Scientist: What is the target?

Colleague: A putative transcriptional regulator from Clostridia, possibly just one domain of it. The site is mostly helical, with a short stretch of loop.

Scientist: The target sequence is MISYKPLFETMSAKGITSYALFKKGFPKATYYSIRKGNSVSTNTINQLCKILKCSVSDIIEYVEDEE

The starting antibody Fv, numbered sequentially along each chain, is VH: EVQLVESGGGLVQPKGSLKLSCAASGFTFSDEFMNWVRQAPGKGLEWVARIVTKKHNYVTYYADSVKDRFTISRDDSQSMLYLQMNNLKTEDTAMYYCVREFSDYWGQGTSVTVSS VL: DIQMTQSPASLSASVGETVTITCRASGNVDGWLAWFQQKQGKSPQLLVYNADKLADGVPSRFSGSGSGTQYSLKINSLQPEDFGSYYCQHYYQMPPTFGGGTKLEIK

The predicted pose of the binder on its target:
């Protein structure tokens, strides 16, 4: 599965709140969809990398599924 | 199994120094943000310090009550977390816990008593 | 800093009762909130994270809810092992502060 754990760690490490993310133009609805674990487009990943000044691996990771 | 084992607590006089250690096992320590949390006798929990990972340049954060006196550090090669405590005050008397961030894992704590 | 005001500070209840503990934040914490249980003489243990997610191995009689600045922990059908202290903590921004705690005692 694809996990957004890296995204929330990156935000925490950089001291960036969801409010700060929204002020930089990131859509609220997309953020809360991510919180639920829903899939997003690569354009969304690109936007997060730009705002957070980080790489793709700082946003998502693959976690091997267990049975 | 995840384990966090604190050590280095003891009795120390005011203005003294003490270094706490936390040995971590059962997970990839270098991938996790780490914290110290303390609890004075009969009181609630107080967050003390955090250190992030190498990926995030080992940025550190401190509670105002300990800033400039305490230094959090880590040794990822040995899976060790540290808390250097300088210029200790009686109000620093507490059980000190090693805590993995966003996790259900706390160490059992090491006791620090600052008394004349 | 965001301060967490936890209520009640103490609570007496009987086995089998349902209790609710509340945590109010001085500013929005946006669901970045955890609940911990601490039994006497032991270290705290995570019960709930992200406001409403149960940690692994936590009984389903525990539930978390809330949003924004208001959060609750509900314990249905209290068991003898549930007595102890409960703390909330936010991790929305630095510093990640704890509530003052709630001591849950057997009536």
């Amino acid at each position: 599965m694809i996990s957004y754990k890296p995204l929330f760690e990156t935000m925490s490490a950089k001291g960036i709140t969801s409010y700060a993310l929204f002020k930089k133009g990131f859509p609220k609805a997309t953020y809360y969809s991510i919180r639920k674990g829903n899939s997003v487009s690569t354009n969304t990943i690109n936007q997060l990398c730009k705002i957070l000044k980080c790489s793709v691996s700082d946003i998502i990771e693959y976690v091997e599924d267990e049975e | 199994e995840v384990q966090l084992v604190e050590s280095g607590g003891g009795l120390v006089q005011p203005k003294g120094s003490l270094k706490l250690s936390c040995a971590a096992s059962g997970f990839t320590f270098s991938d996790e943000f780490m914290n110290w949390v303390r609890q004075a006798p009969g009181k609630g929990l107080e967050w003390v310090a955090r250190i992030v990972t190498k990926k995030h340049n080992y940025v550190t954060y401190y509670a105002d009550s300990v800033k400039d006196r305490f230094t959090i550090s880590r040794d990822d090669s040995q899976s060790m977390l540290y808390l250097q405590m300088n210029n200790l005050k009686t109000e620093d008397t507490a059980m000190y816990y090693c805590v993995r961030e966003f996790s259900d894992y706390w160490g059992q704590g090491t006791s620090v008593t600052v008394s004349s | 800093d965001i301060q967490m005001t936890q209520s009640p500070a103490s609570l007496s209840a009987s086995v089998g009762e349902t209790v609710t503990i509340t945590c109010r934040a001085s500013g929005n914490v946006d669901g970045w909130l955890a609940w911990f249980q601490q039994k006497q003489g032991k270290s705290p243990q995570l019960l709930v994270y992200n406001a409403d997610k149960l940690a692994d191995g936590v009984p389903s009689r525990f539930s978390g809810s809330g949003s924004g600045t208001q959060y609750s922990l509900k314990i249905n059908s209290l068991q003898p092992e549930d007595f102890g202290s409960y703390y909330c903590q936010h991790y929305y921004q630095m510093p990640p502060t704890f509530g003052g705690g709630t001591k849950l005692e057997i009536k």

Colleague: All the structures and effects we discuss come from computation, not experiment. Each variant is compared with the template, the best design so far.

Scientist: Is heavy p.Phe33Leu + p.Arg50Glu predicted to strengthen or weaken binding?

Colleague: To weaken it greatly. In the template, heavy Phe33 in CDR-H1 rests against target Glu9 and Ala13, while heavy Arg50 in CDR-H2 hydrogen-bonds to target Ser12. The variant has no reliable pose. Losing the ring or reversing the charge could each be responsible.

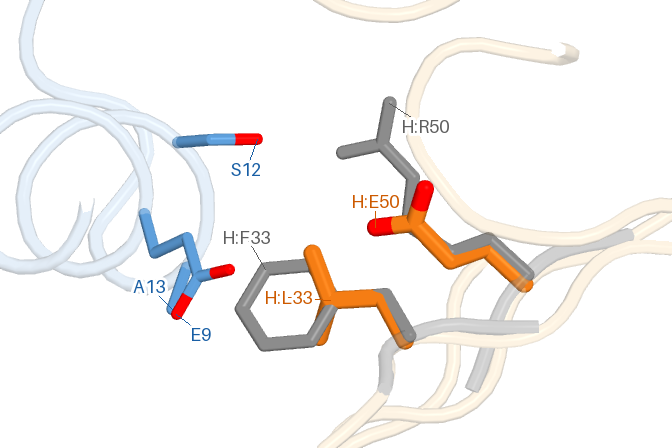
Heavy p.Phe33Leu + p.Arg50Glu overlaid on the template's pose near target Glu9, Ser12 and Ala13, with old side chains gray, new ones orange and target residues blue. The close-ups each come from a single predicted structure, whose polar contacts are dashed; the text follows the consensus of the predictions, so the two can differ.

Scientist: Should heavy p.Asp31Lys + p.Arg50Lys be considered a gain-of-binding variant?

Colleague: Yes, it gains predicted binding and becomes the template. Heavy Lys50 keeps the hydrogen bond to target Ser12. Heavy residue 31 only grazes target Glu9 either way, though a positive charge may suit that acidic neighbor. Heavy Glu101 also ends up near Glu9, an unfavorable pairing, so the contacts leave the gain largely unexplained.

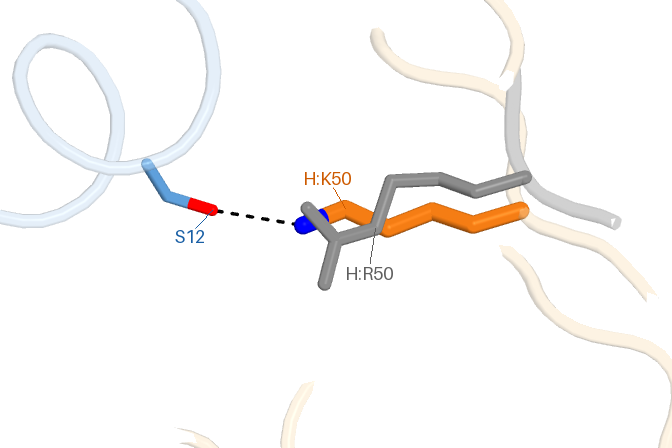
Heavy p.Arg50Lys beside target Ser12.

Scientist: I'm tempted to drop heavy p.Lys55His. Would that mean missing a better binder?

Colleague: No, predicted binding is about the same, so the template stays. Heavy Lys55 in CDR-H2 salt-bridges target Asp58 and hydrogen-bonds to the backbone of target Ser57. Histidine instead packs against Asp58 and hydrogen-bonds to it, apparently a fair exchange. Heavy Glu101 also trades its proximity to target Glu9 for a hydrogen bond to target Ser12.

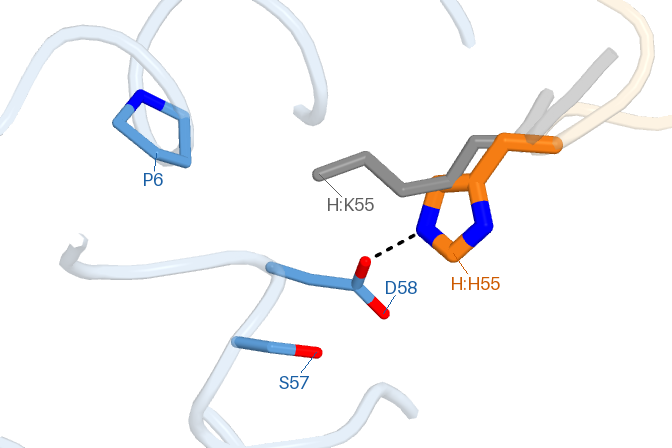
Heavy p.Lys55His with target Pro6, Ser57 and Asp58.

Scientist: What's the binding verdict on heavy p.Phe102Gly?

Colleague: Favorable: stronger predicted binding, and we carry it forward. Heavy Phe102 in CDR-H3 only brushes target Lys5, and glycine makes no lasting contact. Heavy Glu101 no longer sits near target Glu9, so perhaps a less bulky, more flexible loop eases that repulsion.

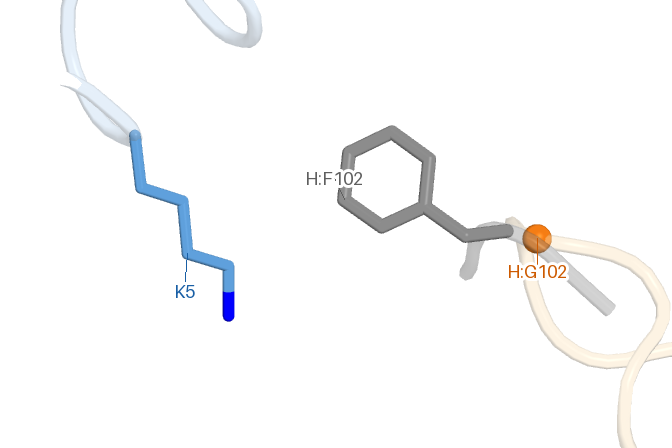
Heavy p.Phe102Gly near target Lys5.

Scientist: Say we engineered in heavy p.Lys55Asn + p.His56Lys. Gain, loss, or no real change?

Colleague: A large predicted loss. Heavy Asn55 lets go of target Ser57 and Asp58. Heavy His56 lies against target Thr10 and Ala13; its lysine replacement keeps the Ala13 contact, hydrogen-bonds to Thr10 and takes over the Asp58 salt bridge. Moving the charge along CDR-H2 seems a poor substitute, though either edit could be at fault.

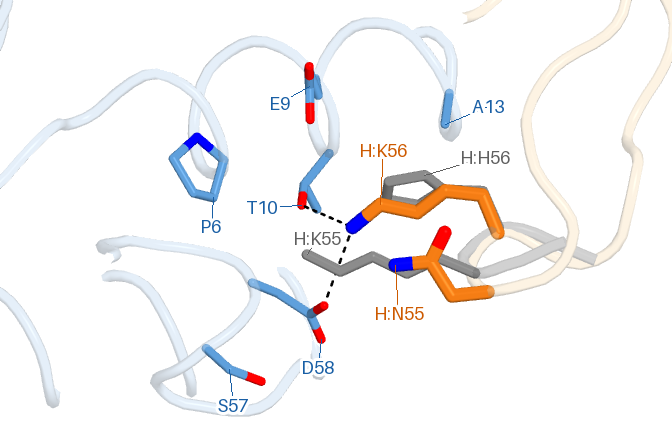
Heavy p.Lys55Asn + p.His56Lys with target Pro6, Glu9, Thr10, Ala13, Ser57 and Asp58.

Scientist: Does heavy p.Glu32His + p.Lys50Arg make the binder stick better?

Colleague: No, predicted binding stays roughly where it was, and we keep the template. Heavy residue 32 has no persistent contact before or after, and heavy Glu101 returns to the vicinity of target Glu9. Arginine at heavy 50 hydrogen-bonds to target Ser12 just as lysine does, so either long, basic donor seems to serve.

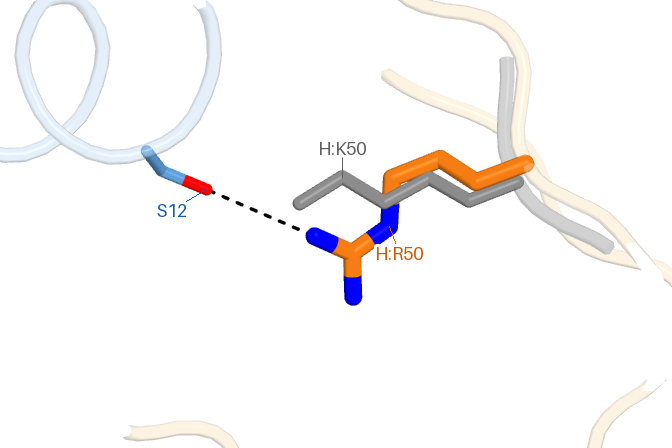
Heavy p.Lys50Arg beside target Ser12.

Scientist: Would heavy p.Lys55Arg + light p.Asp30Gly strengthen or weaken binding?

Colleague: It is predicted to weaken it sharply. Heavy Arg55 preserves the bonds to target Ser57 and Asp58. Light Asp30 in CDR-L1 hydrogen-bonds to target Ser18 and Tyr32, packs against that tyrosine and salt-bridges target Arg35. Glycine retains only a backbone hydrogen bond to Arg35, making the missing carboxylate the likelier cause.

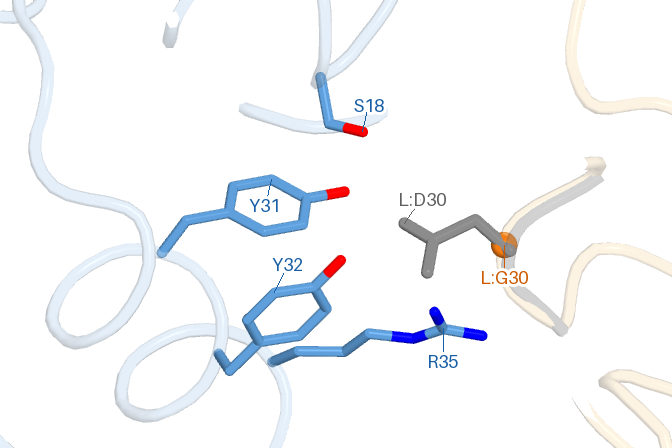
Light p.Asp30Gly with target Ser18, Tyr31, Tyr32 and Arg35.

Scientist: Is heavy p.Val52Gly a gain-of-binding variant?

Colleague: No, predicted binding falls steeply. Heavy Val52 in CDR-H2 sits against target Ala13, and with glycine no dependable pose emerges. Valine probably supplies a snug nonpolar partner for the alanine's methyl group, and may also steady the loop.

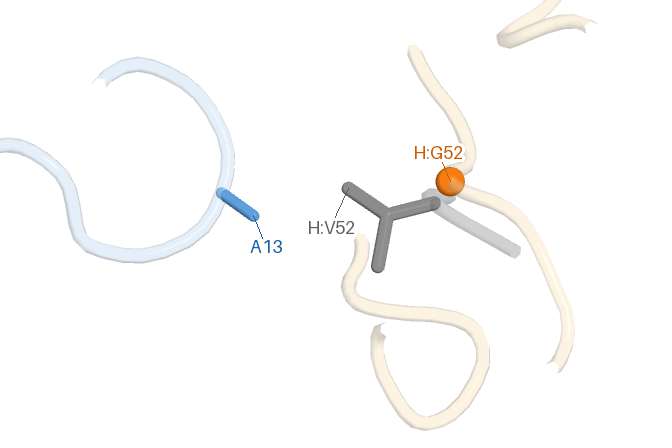
Heavy p.Val52Gly beside target Ala13.

Scientist: Would skipping light p.Tyr92Thr mean missing a better binder?

Colleague: No, drop it; predicted binding declines severely. In this template, light Tyr92 in CDR-L3 packs against target Thr17 and hydrogen-bonds to target Ser18 and the Tyr19 backbone. Threonine also has a hydroxyl but seemingly lacks the reach, and just skims Thr17. Heavy Lys55 also loses its bond to target Ser57.

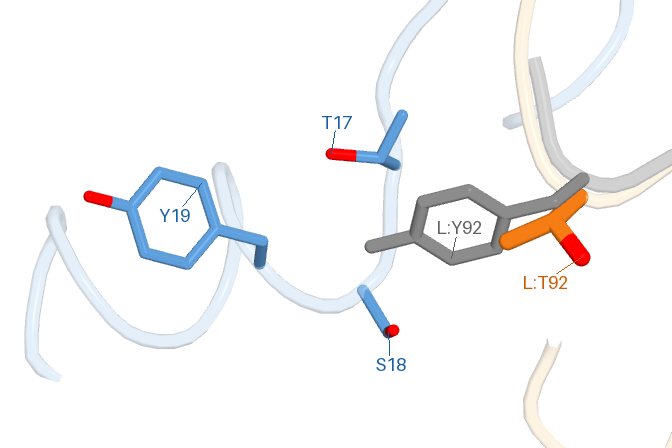
Light p.Tyr92Thr with target Thr17, Ser18 and Tyr19.

Scientist: What's the verdict on heavy p.Glu32Ile + light p.Asp30Glu?

Colleague: Unfavorable: weaker predicted binding. Heavy residue 32 still has no stable contact. Light Glu30 keeps hydrogen bonds to target Tyr32 and, through its own backbone, Arg35, but loses the Ser18 bond, the Tyr32 packing and the salt bridge. Elsewhere, heavy His56 gains a hydrogen bond to target Glu9, while heavy Lys55 releases target Ser57. Glutamate may simply be too long, though it isn't tested alone.

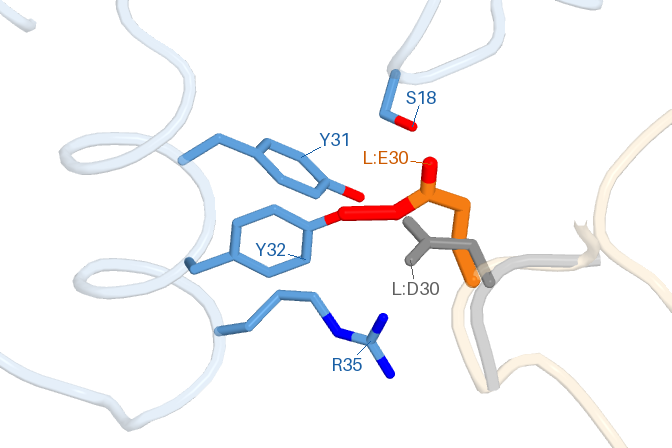
Light p.Asp30Glu with target Ser18, Tyr31, Tyr32 and Arg35.

Scientist: Suppose we introduce heavy p.Lys55Asn + light p.Trp32Asp. Gain, loss, or no real change?

Colleague: A major predicted loss. Heavy Asn55 again abandons target Ser57 and Asp58. Light Trp32 in CDR-L1 lies against target Phe8 and Arg35, whereas aspartate salt-bridges Arg35 and hydrogen-bonds to target Ser18. The pose shifts, adding heavy-chain contacts at target Ser12 and Gly15, but light Asp30 loses its hydrogen bonds to Ser18 and Arg35, and heavy His56 leaves target Thr10. The new polar contacts apparently cannot replace what the edits together remove.

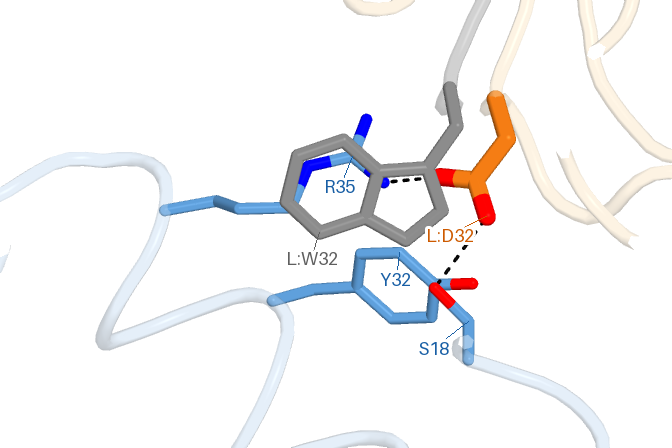
Light p.Trp32Asp with target Ser18, Tyr32 and Arg35, the old binder overlaid on the new pose.

Scientist: Does light p.Tyr92Lys help the binder stick?

Colleague: No, it makes predicted binding much worse. Lysine only grazes target Thr17 and Ser18, without tyrosine's packing or hydrogen bonds. Taken with threonine, this suggests that neither length nor a hydroxyl suffices: the position favors a rigid ring that places the hydroxyl precisely.

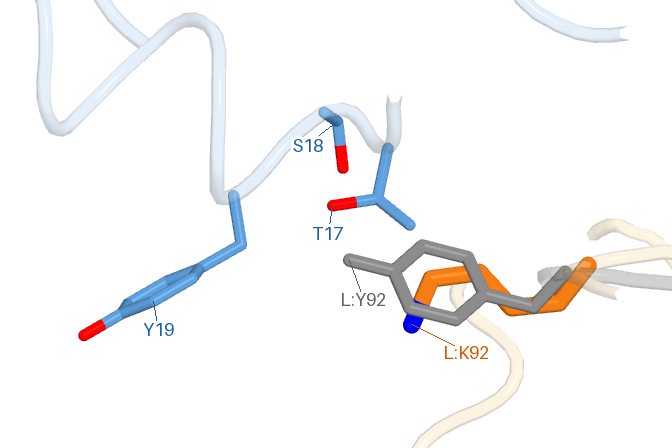
Light p.Tyr92Lys with target Thr17, Ser18 and Tyr19.

Scientist: Is light p.Asp30Ser + p.Gly31Ala expected to strengthen or weaken binding?

Colleague: To weaken it a great deal. Light Ser30, like glycine, keeps only its backbone hydrogen bond to target Arg35, and heavy Lys55 loses target Ser57. Light residue 31 scarcely meets Arg35 either way. Alanine could strain the loop, but the lost aspartate contacts are the more apparent explanation.

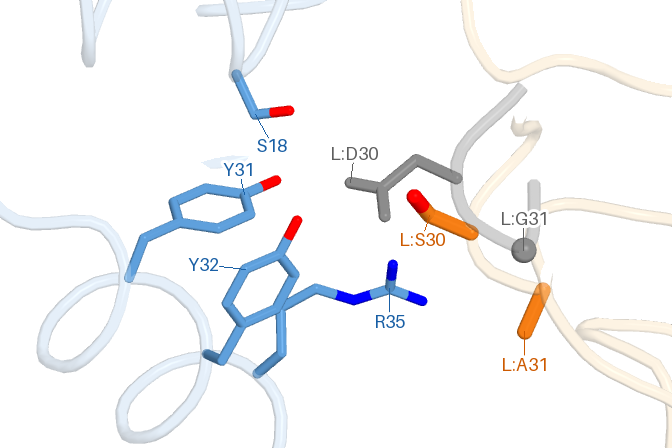
Light p.Asp30Ser + p.Gly31Ala with target Ser18, Tyr31, Tyr32 and Arg35.

Scientist: Should heavy p.Lys55Arg alone count as a gain-of-binding variant?

Colleague: No, it is predicted to be neutral, and lysine stays. Arginine keeps the salt bridge to target Asp58 but here lacks the Ser57 backbone bond, which therefore seems dispensable. This also points to light p.Asp30Gly as the cause of the loss when those edits are paired.

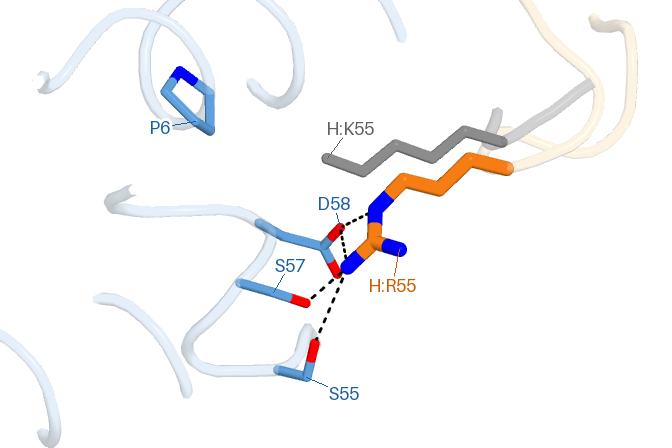
Heavy p.Lys55Arg with target Pro6, Ser55, Ser57 and Asp58.

Scientist: If I leave out light p.Pro96Tyr, do I miss a better binder?

Colleague: Yes, keep it; it is predicted to bind better and becomes the template. Light Pro96 in CDR-L3 has no consistent target contact, while tyrosine just reaches target Ser12. The ring may fill spare space or reshape the loop, but so faint a contact doesn't establish why.

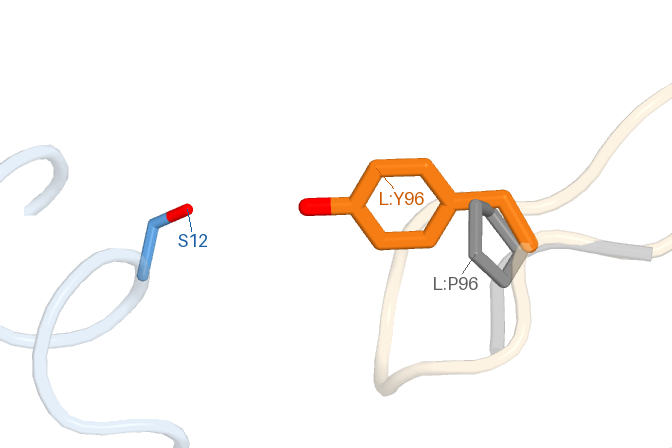
Light p.Pro96Tyr near target Ser12.

Scientist: Which design is best overall?

Colleague: That one, carrying heavy p.Asp31Lys + p.Arg50Lys + p.Phe102Gly and light p.Pro96Tyr. It has a confidently modelled interface and is predicted to bind far better than the start.

Its sequence is VH: EVQLVESGGGLVQPKGSLKLSCAASGFTFSKEFMNWVRQAPGKGLEWVAKIVTKKHNYVTYYADSVKDRFTISRDDSQSMLYLQMNNLKTEDTAMYYCVREGSDYWGQGTSVTVSS VL: DIQMTQSPASLSASVGETVTITCRASGNVDGWLAWFQQKQGKSPQLLVYNADKLADGVPSRFSGSGSGTQYSLKINSLQPEDFGSYYCQHYYQMPYTFGGGTKLEIK

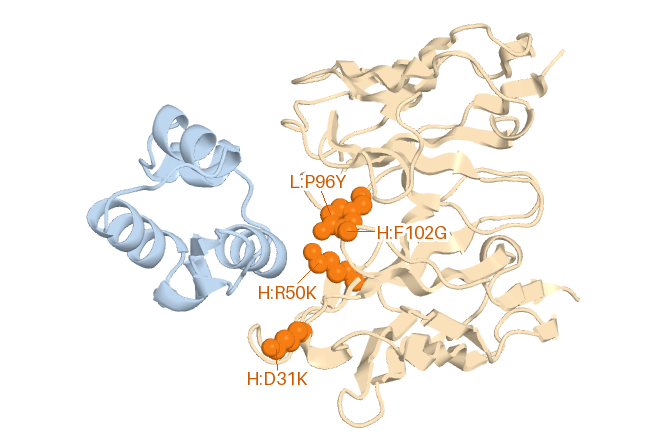
The final complex, with the target pale blue, the binder pale orange and side chains that differ from the start as orange spheres.

Scientist: So what does this target want from a binder?

Colleague: On the heavy chain, the predictions favor nonpolar cover for target Ala13 from Val52, alongside the rings of Phe33 and His56, with framework Tyr61 hydrogen-bonding to that alanine's backbone. They favor lysine or arginine at heavy 50 for target Ser12, and lysine, arginine or histidine at heavy 55 for target Asp58.

On the light chain, they favor Asp30's short carboxylate among target Ser18, Tyr32 and Arg35, Trp32's broad ring against target Phe8 and Arg35, and Tyr92 along target Thr17 to Tyr19. The evidence for heavy Phe33 and His56 and light Trp32 comes only from paired edits.

Avoid stripping heavy Val52 or replacing light Asp30 or Tyr92, and be wary of an acid at heavy 50 or asparagine at heavy 55. The predicted gains come from keeping the main contacts while adjusting their surroundings, as with glycine at heavy 102 and tyrosine at light 96.